The surface this antibody Fv covers has a greasy helical patch beside loops rich in acidic and other polar side chains. It belongs to a LysR family substrate-binding domain-containing protein from Bacillaceae, possibly just one domain of it. All structures, and whether each change helps or harms binding, are computed predictions that no measurement has confirmed.

Target: MAKYCGLEYKTLWTQPHCIILHQDHPLADRTSINISELAHDSFVMLDREEAPPGYDLLLAACSNHGFSPNLVSTALRIEAVYIMVDAEIGITILPKYLQLYAPPTLRFINIEGDDLAIDVLASWKKINKNPSLSLFIEELEMLHSLINN

Starting binder: VH: EVQLQESGPSLVKPSQTLSLTCSVTGDSFETGKLSWIRKFPGNKLEYMGYILLDTFINYHPSLKSRISITRDTSKNQYYLQLNSVTTEDTATYYCASHRSPVWGAGTTVTVSS VL: DIVLTQSPATLSVTPGDSVSLSCRASQSISYYLHWYQQKSHESPRLLIKYATKLVSGIPSRFSGSGSGTDFTLSINSVETEDFGMYFCQQRLYQRTTFGGGTKLEIK

Computed backbone of the complex, before any changes:
Amino acid sequence: MAKYCGLEYKTLWTQPHCIILHQDHPLADRTSINISELAHDSFVMLDREEAPPGYDLLLAACSNHGFSPNLVSTALRIEAVYIMVDAEIGITILPKYLQLYAPPTLRFINIEGDDLAIDVLASWKKINKNPSLSLFIEELEMLHSLINN
Amino acid sequence: EVQLQESGPSLVKPSQTLSLTCSVTGDSFETGKLSWIRKFPGNKLEYMGYILLDTFINYHPSLKSRISITRDTSKNQYYLQLNSVTTEDTATYYCASHRSPVWGAGTTVTVSS
Amino acid sequence: DIVLTQSPATLSVTPGDSVSLSCRASQSISYYLHWYQQKSHESPRLLIKYATKLVSGIPSRFSGSGSGTDFTLSINSVETEDFGMYFCQQRLYQRTTFGGGTKLEIK
Repeated sequence: MAKYCGLEYKTLWTQPHCIILHQDHPLADRTSINISELAHDSFVMLDREEAPPGYDLLLAACSNHGFSPNLVSTALRIEAVYIMVDAEIGITILPKYLQLYAPPTLRFINIEGDDLAIDVLASWKKINKNPSLSLFIEELEMLHSLINN
Repeated sequence: EVQLQESGPSLVKPSQTLSLTCSVTGDSFETGKLSWIRKFPGNKLEYMGYILLDTFINYHPSLKSRISITRDTSKNQYYLQLNSVTTEDTATYYCASHRSPVWGAGTTVTVSS
Repeated sequence: DIVLTQSPATLSVTPGDSVSLSCRASQSISYYLHWYQQKSHESPRLLIKYATKLVSGIPSRFSGSGSGTDFTLSINSVETEDFGMYFCQQRLYQRTTFGGGTKLEIK
């Protein structure tokens, strides 16, 4: 990926994902769910253009578990995705921190394994003459430490 | 609590457009999915479609060419239009809210020449 | 389209009896099966979501079971207010269809 483009990169942190479904869903009381258990569920997601890595990662995770997800709708905003899950149009998979924005009728279930961990990266060209880049990278690392501790 | 009431004509002539209104009282009008369902003579139910917000609309494939579901948030109302009706469209029409699932009382429409 | 076949078409019972109503799907619908009750001159009322989940406010004498293609609604000790029509509904992939109904009537 970036290693083939003449770029340098640094992993800033890793964001876990969770399964988001309505409280009446049969799996809603689980503490964790294997992706293969979702083979017959309908999925709603952010539009690929809004979240290409998350969208593609979901497709790959489902394929690795032996199925293609039935994607019935997409939306440009997370609020609309939550409204669709709340209306029981489908389920979704999103980064865990987004649960702060969800209606109280939704459940956030851990995913068995780590198929859907997304690294947050900072990337830049290998030869960089901007002296502020180092300071910016240091500030991101400090901010990440504060959020996760 | 959410309450739903259907209104519209009880008699429509063939080839005309059937227009029904679902009036919503209570709360949370803008965030709920609203469905239209009809019950034919003989107790057969058909799911006609739904609207969620103004942008997520789904219609039964057999009706897609002649159905329209819309809403007016300022009046807390939802609308069903069914074009080019025939006697086969004679039914009791219901609107139903997804939240605390509540159905309206239904309105019977007869299509007759 | 997914066809839901309900049986029996009519079930005549005495209050206090326990009954089971069947809904069979023409292809697997996993657990995406809902049950409704409609009494005379009333609107339908949702009883069971997702094959087995009892809706809040519905008496516990109602229960649902099954998955895949074969589903059952059970009523333990039928009460006089339970007589009426019962419909199953499938909602797989938003292709929603209903069964033809079972009439529960007093013997």

Numbering runs sequentially along each chain. Binder residues are marked heavy or light; all others are the target's. Each variant is made from, and compared with, the working design, meaning the best so far.

## Variant 1

Problem: Light Y50 rests on target D24, H25, P26 and E88 and hydrogen-bonds to E88, while light Y93 touches N70. What do light Y50R and Y93W do?

Solution: Predicted binding is greatly reduced, and no reliable pose emerges. Arginine might seem suited to the nearby acids, but the tyrosine ring's fit may matter more. Either replacement could be responsible, and neither is kept.

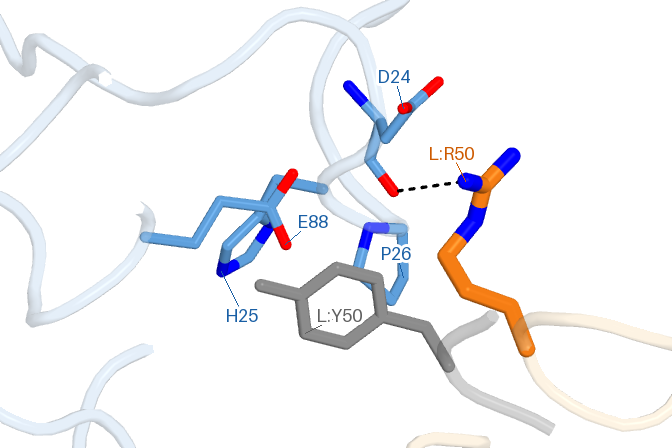
Light Y50R, old side chain gray and new orange, with target D24, H25, P26 and E88 in blue. Dashes in these pictures mark polar contacts in a single prediction; the text follows the consensus of the predictions, so the two can differ.

## Variant 2

Problem: Heavy H98 hydrogen-bonds to target E88 and the D86 backbone and lies against A87 and E88. Light L92 grazes H40. How do heavy H98Y and light L92W fare?

Solution: Computed binding goes down sharply, and both are dropped. The binder cannot be placed with confidence. Both side chains grow, so crowding is plausible.

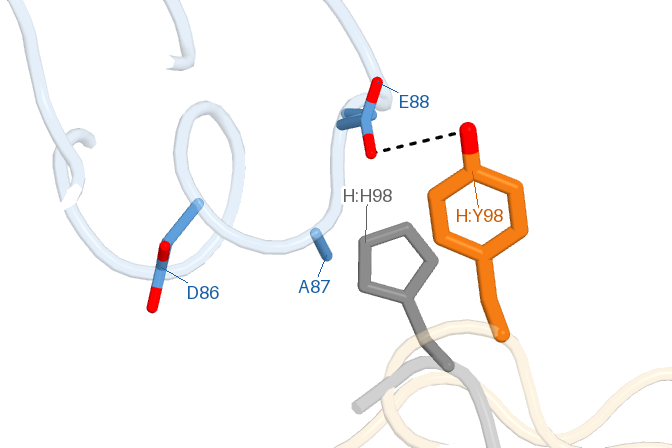
Heavy H98Y with target D86, A87 and E88.

## Variant 3

Problem: What does heavy H98Y do alone, where histidine meets target D86, A87 and E88?

Solution: It scores far below the working design, again without a dependable pose, and is discarded. This replacement is thus damaging by itself, perhaps because the longer, rigid ring does not fit. The effect of light L92W remains unknown.

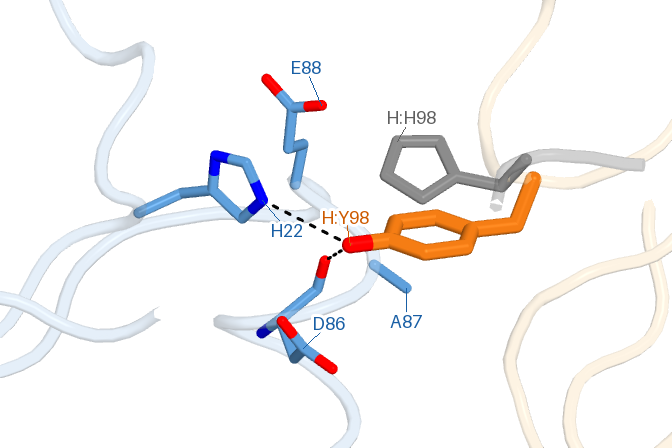
Heavy H98Y with target H22, D86, A87 and E88.

## Variant 4

Problem: Heavy L52 covers I83, M84 and A87 on the target helix, and light Q94 touches V72. What follows from heavy L52V and light Q94L?

Solution: Predicted binding is reduced, so neither stays. Light L94 still meets V72, but heavy V52 trades the helix for I89, and heavy K33 loses its hydrogen bond to the A87 backbone. Valine may be too short here, though its effect is not isolated.

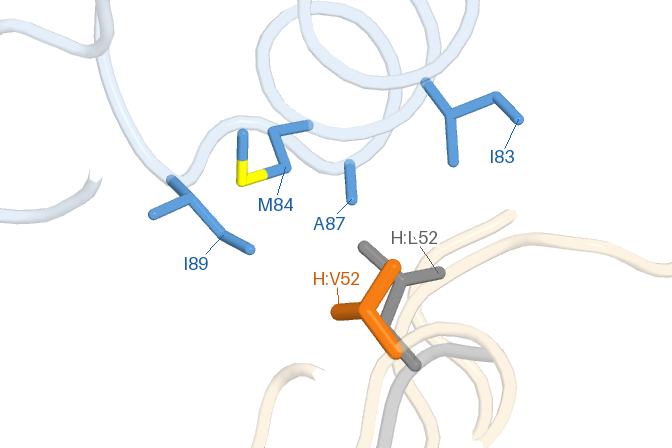
Heavy L52V with target I83, M84, A87 and I89.

## Variant 5

Problem: Light S30 has no steady partner, while light K49, a framework residue, forms salt bridges with target D24 and E88. What about light S30N and K49R?

Solution: The pair is predicted to impair binding and is set aside. Arginine preserves the salt bridges, light N30 reaches H40, and heavy H98 gains a hydrogen bond to the A87 backbone. These contacts do not explain the decline.

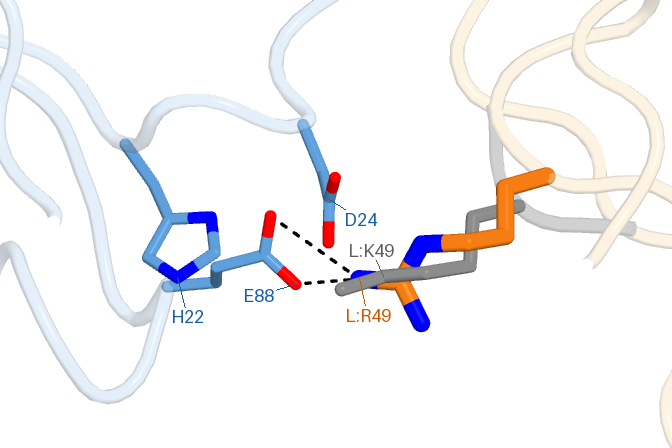
Light K49R with target H22, D24 and E88.

## Variant 6

Problem: Heavy H98 and light Y50 both hydrogen-bond to target E88. What happens with heavy H98R and light Y50N?

Solution: Computed binding goes down steeply, leaving no trustworthy pose, and the working design stands. Asparagine probably cannot cover the D24–P26 loop as a ring does, and arginine may fit poorly despite its complementary charge.

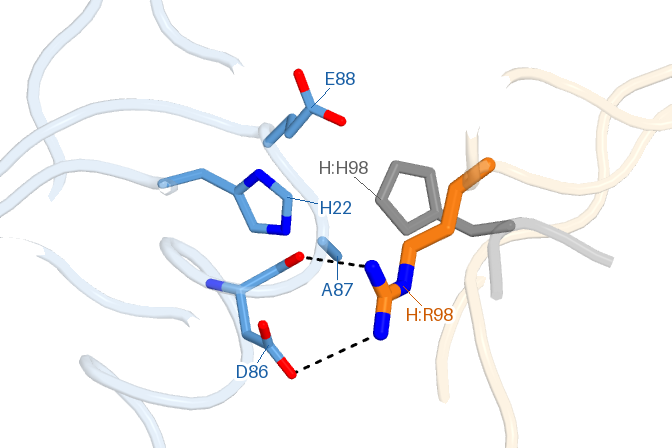
Heavy H98R with target H22, D86, A87 and E88.

## Variant 7

Problem: Heavy L52 lies on the target helix, and light Y50 on the D24–P26 loop and E88. How do heavy L52G and light Y50W compare?

Solution: The variant scores far below the working design and is dropped. Its pose is uncertain. Glycine removes a hydrophobic side chain and tryptophan lacks the hydroxyl suited to E88, so either could contribute.

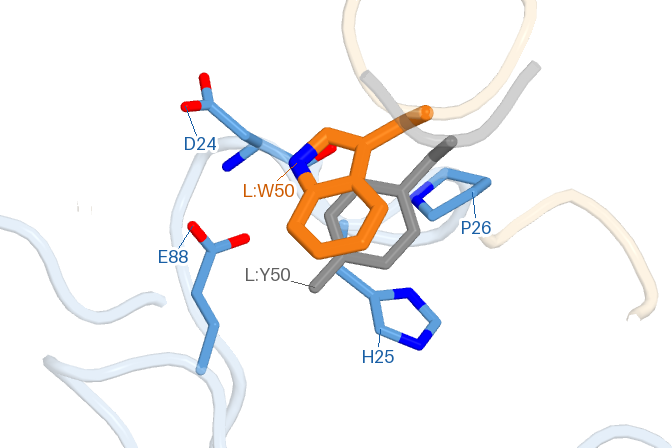
Light Y50W, laid onto the earlier pose, with target D24, H25, P26 and E88.

## Variant 8

Problem: Heavy F56 contacts target A80 and M84, while heavy S100 makes no lasting contact. What comes of heavy F56L and S100G?

Solution: Predicted binding is improved, and both enter the working design. Heavy L56 sits against M84 and I89, heavy G100 still lacks a steady partner, and heavy K33 loses its bond to the A87 backbone. Leucine may suit the greasy patch better, or glycine may relax CDR-H3; the effects cannot be separated.

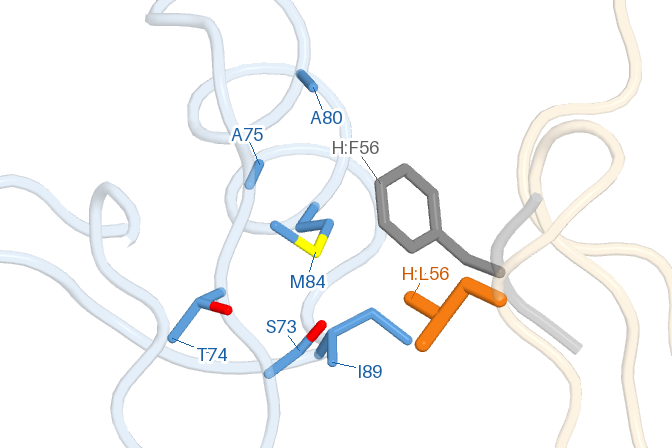
Heavy F56L with target residues including A80, M84 and I89.

## Variant 9

Problem: Heavy L52 now touches target I83, M84, A87 and I89, and light Y31 leans on H25 and P26. What do heavy L52A and light Y31F bring?

Solution: They are predicted to impair binding severely and are not kept. No pose is convincing, but alanine's short reach or the missing tyrosine hydroxyl could be the cause.

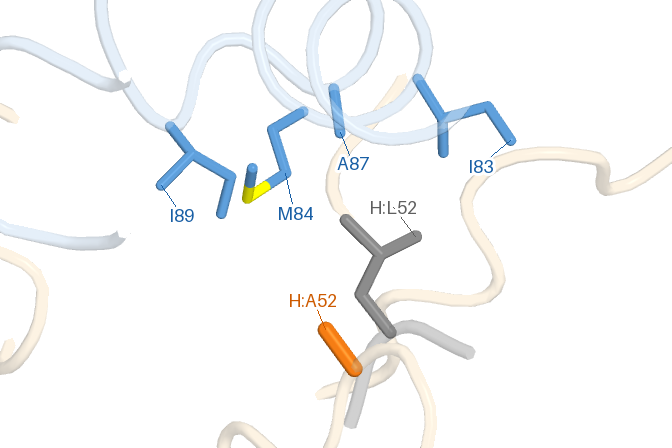
Heavy L52A, laid onto the earlier pose, with target I83, M84, A87 and I89.

## Variant 10

Problem: Heavy H98 still hydrogen-bonds to target E88 and the D86 backbone. What is the effect of heavy H98I?

Solution: Predicted binding is essentially unchanged, and histidine stays. Isoleucine only brushes A87 and I89. Heavy K33 takes over a salt bridge to D86 from heavy R99, which settles against A87 and E88, while heavy L52 loses I89 and heavy L56 loses M84. Neighbours seem able to compensate for the histidine's bonds.

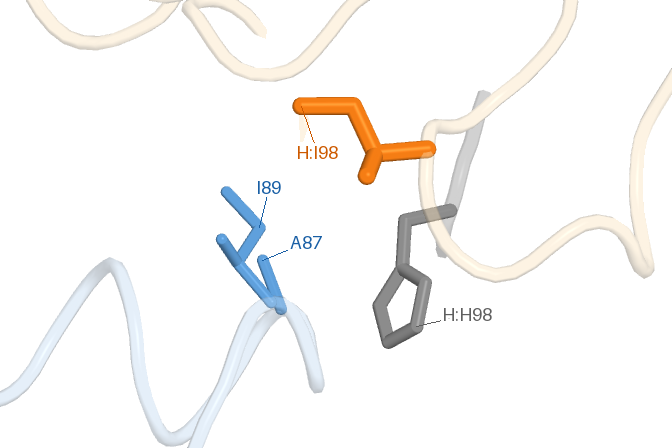
Heavy H98I, the old binder laid onto the new pose, with target A87 and I89.

## Variant 11

Problem: Heavy H98 meets target D86, A87 and E88, while light Y50 covers D24–P26 and bonds to E88. How do heavy H98M and light Y50L perform?

Solution: Predicted binding is strongly reduced, the placement is unresolved, and both are rejected. Since heavy position 98 tolerates isoleucine, suspicion falls on losing the tyrosine, although methionine is untested alone.

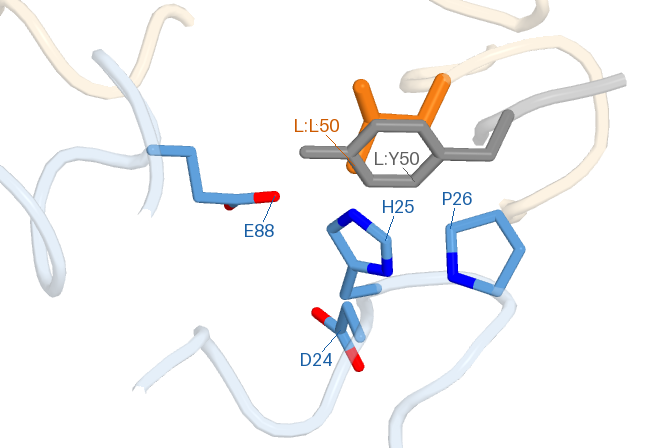
Light Y50L with target D24, H25, P26 and E88.

## Variant 12

Problem: Light Y93 rests on target N70, and light Q94 now touches I89 and hydrogen-bonds to its backbone. What changes with light Y93N and Q94N?

Solution: Computed binding goes up, and both are carried forward. Light N93 hydrogen-bonds to N70 and, through its own backbone, to S42. Light N94 only skims V72 and I89, and heavy L52 loses I89. A small amide may suit this polar edge better than a ring, though neither replacement is isolated.

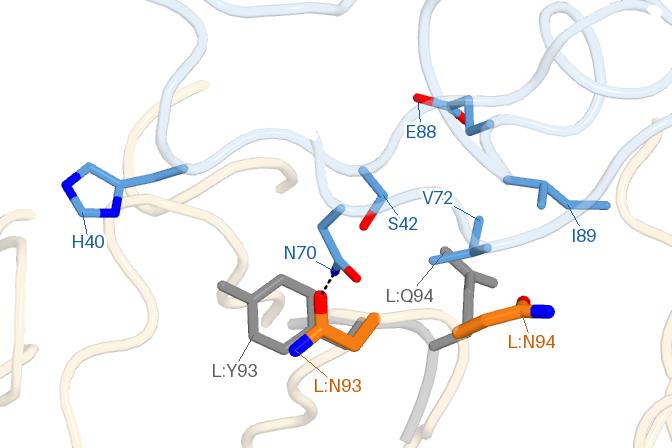
Light Y93N and Q94N with target residues including S42, N70, V72 and I89.

## Variant 13

Problem: Light Y31 now hydrogen-bonds to target H25 and D41, and light Y50 to E88; both lie against H25 and P26. What results from light Y31H and Y50W?

Solution: This variant scores below the working design, so the tyrosines remain. Light H31 has no stable contact. Light W50 touches D24 and P26 and bonds to the D24 backbone but gives up H25 and E88, and light N93 loses its S42 bond. Other aromatic rings apparently do not reproduce the tyrosines' reach to the acids.

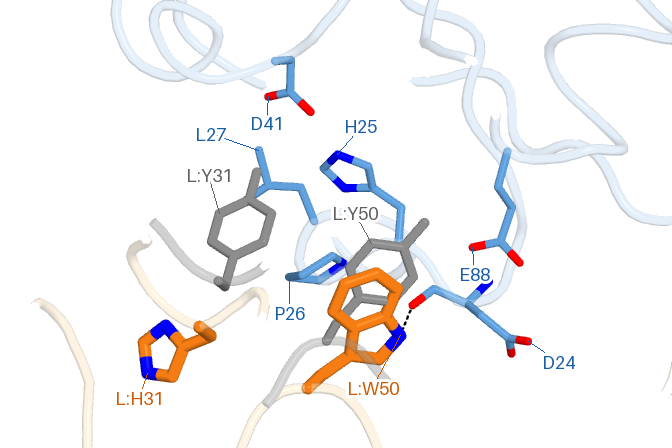
Light Y50W and Y31H with target D24, H25, P26, L27, D41 and E88.

## Variant 14

Problem: Heavy L52 contacts target I83 and M84, and heavy L56 also meets M84. Where do heavy L52N and L56P lead?

Solution: Computed binding goes far down, no credible pose is found, and the leucines stay. Asparagine probably suits the greasy helix poorly, and proline may distort CDR-H2.

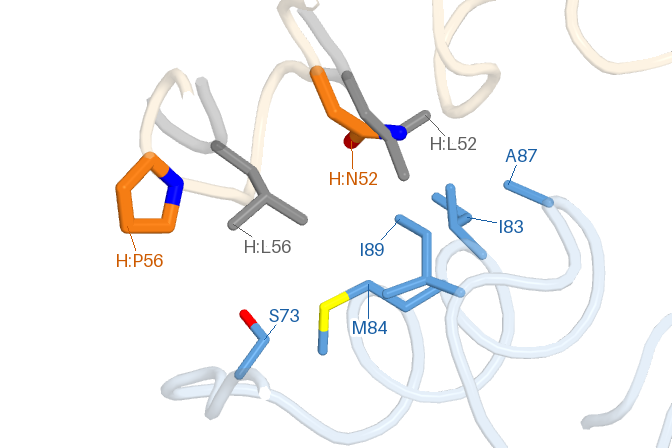
Heavy L52N and L56P, laid onto the earlier pose, with target S73, I83, M84, A87 and I89.

## Variant 15

Problem: Heavy T55 has no consistent contact with the target. What does heavy T55L do?

Solution: Predicted binding is about the same, so threonine is retained. Heavy L55 reaches A80 and I83, heavy L52 gains A87 and light S30 gains H40, but heavy L53 loses A80. The new leucine may largely redistribute the packing on this helix.

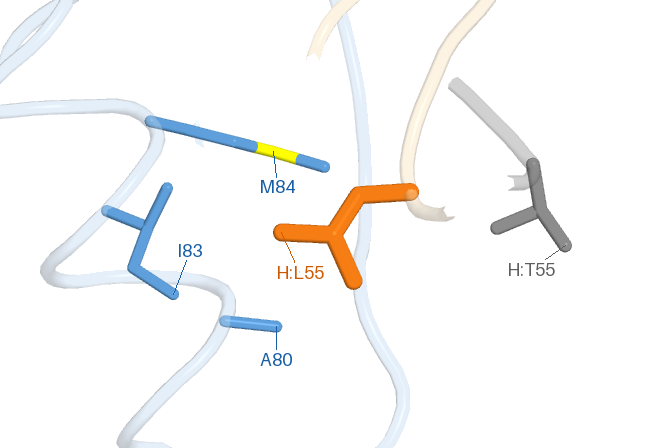
Heavy T55L with target A80, I83 and M84.

## Variant 16

Problem: Heavy K33 now only grazes target A87 and I89, while heavy L53 sits on A80 and I83. How do heavy K33R and L53F turn out?

Solution: They are predicted to impair binding, and neither is adopted. Arginine bonds to the A87 and E88 backbones and touches I89, and heavy L52 gains A87. However, heavy F53 holds only I83, and light N93 loses its S42 bond. The larger side chains may shift the binder at a cost the new bonds do not repay.

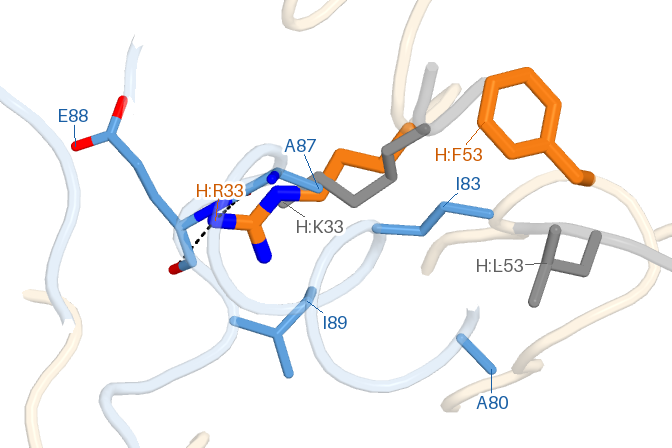
Heavy K33R and L53F with target A80, I83, A87, E88 and I89.

## Variant 17

Problem: With lysine just brushing target A87 and I89, what is the effect of heavy K33L?

Solution: Predicted binding is improved, and leucine joins the working design. It touches I83, A87 and I89 only faintly, but heavy L52 gains packing with A80, heavy L53 with E79 and heavy H98 with D86. Removing a charge beside the hydrophobic patch probably lets these neighbours settle closer.

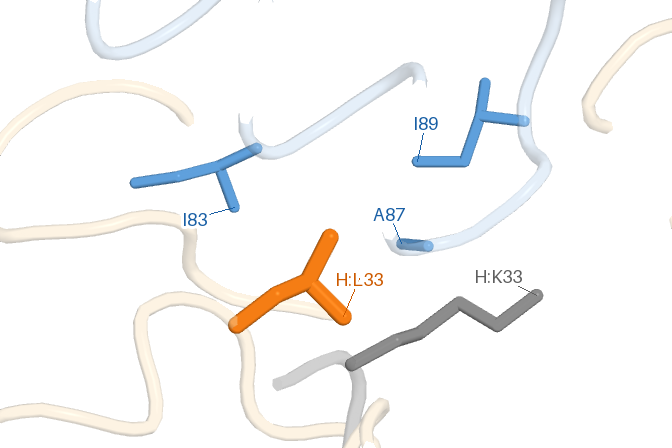
Heavy K33L with target I83, A87 and I89.

## What the predictions favor

Variant 17 is the best overall, with predicted binding greatly improved over the start and a confidently modelled interface. It carries heavy K33L, F56L and S100G and light Y93N and Q94N.

Final binder: VH: EVQLQESGPSLVKPSQTLSLTCSVTGDSFETGLLSWIRKFPGNKLEYMGYILLDTLINYHPSLKSRISITRDTSKNQYYLQLNSVTTEDTATYYCASHRGPVWGAGTTVTVSS VL: DIVLTQSPATLSVTPGDSVSLSCRASQSISYYLHWYQQKSHESPRLLIKYATKLVSGIPSRFSGSGSGTDFTLSINSVETEDFGMYFCQQRLNNRTTFGGGTKLEIK

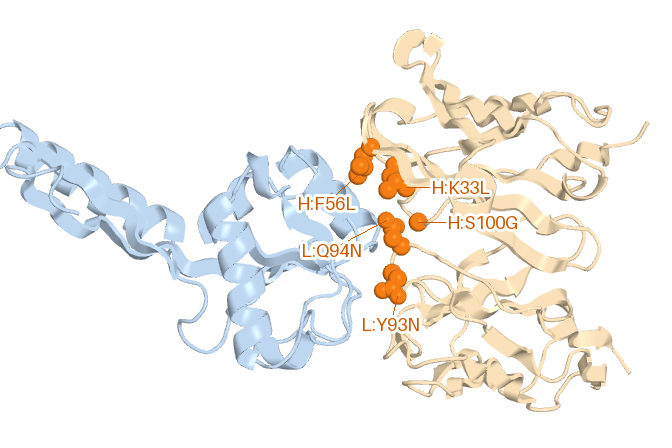
The final complex, with the target pale blue, the binder pale orange and side chains that differ from the start as orange spheres.

On the target helix and nearby I89, the predictions favor hydrophobic cover: leucines at heavy 52, 53 and 56, tyrosine at heavy 50, and leucine rather than lysine at heavy 33. Target D86 is met by heavy H98 and a salt bridge from heavy R99.

On the polar loops, they favor tyrosines at light 31, 32 and 50, which combine packing with hydrogen bonds to D41 or E88, and a positive charge at light 49 for D24 and E88. Asparagines at light 93 and 94 are favored as a pair. Support for heavy Y50, heavy R99 and light Y32 comes from modelled contacts alone.

The predictions argue against tyrosine at heavy 98, although isoleucine is tolerated. They also discourage making heavy L52 smaller or polar, or replacing light Y50: every such variant has reduced predicted binding, though each carries a second replacement. Added contacts alone are a poor guide, so avoid extra bulk that disturbs the existing fit.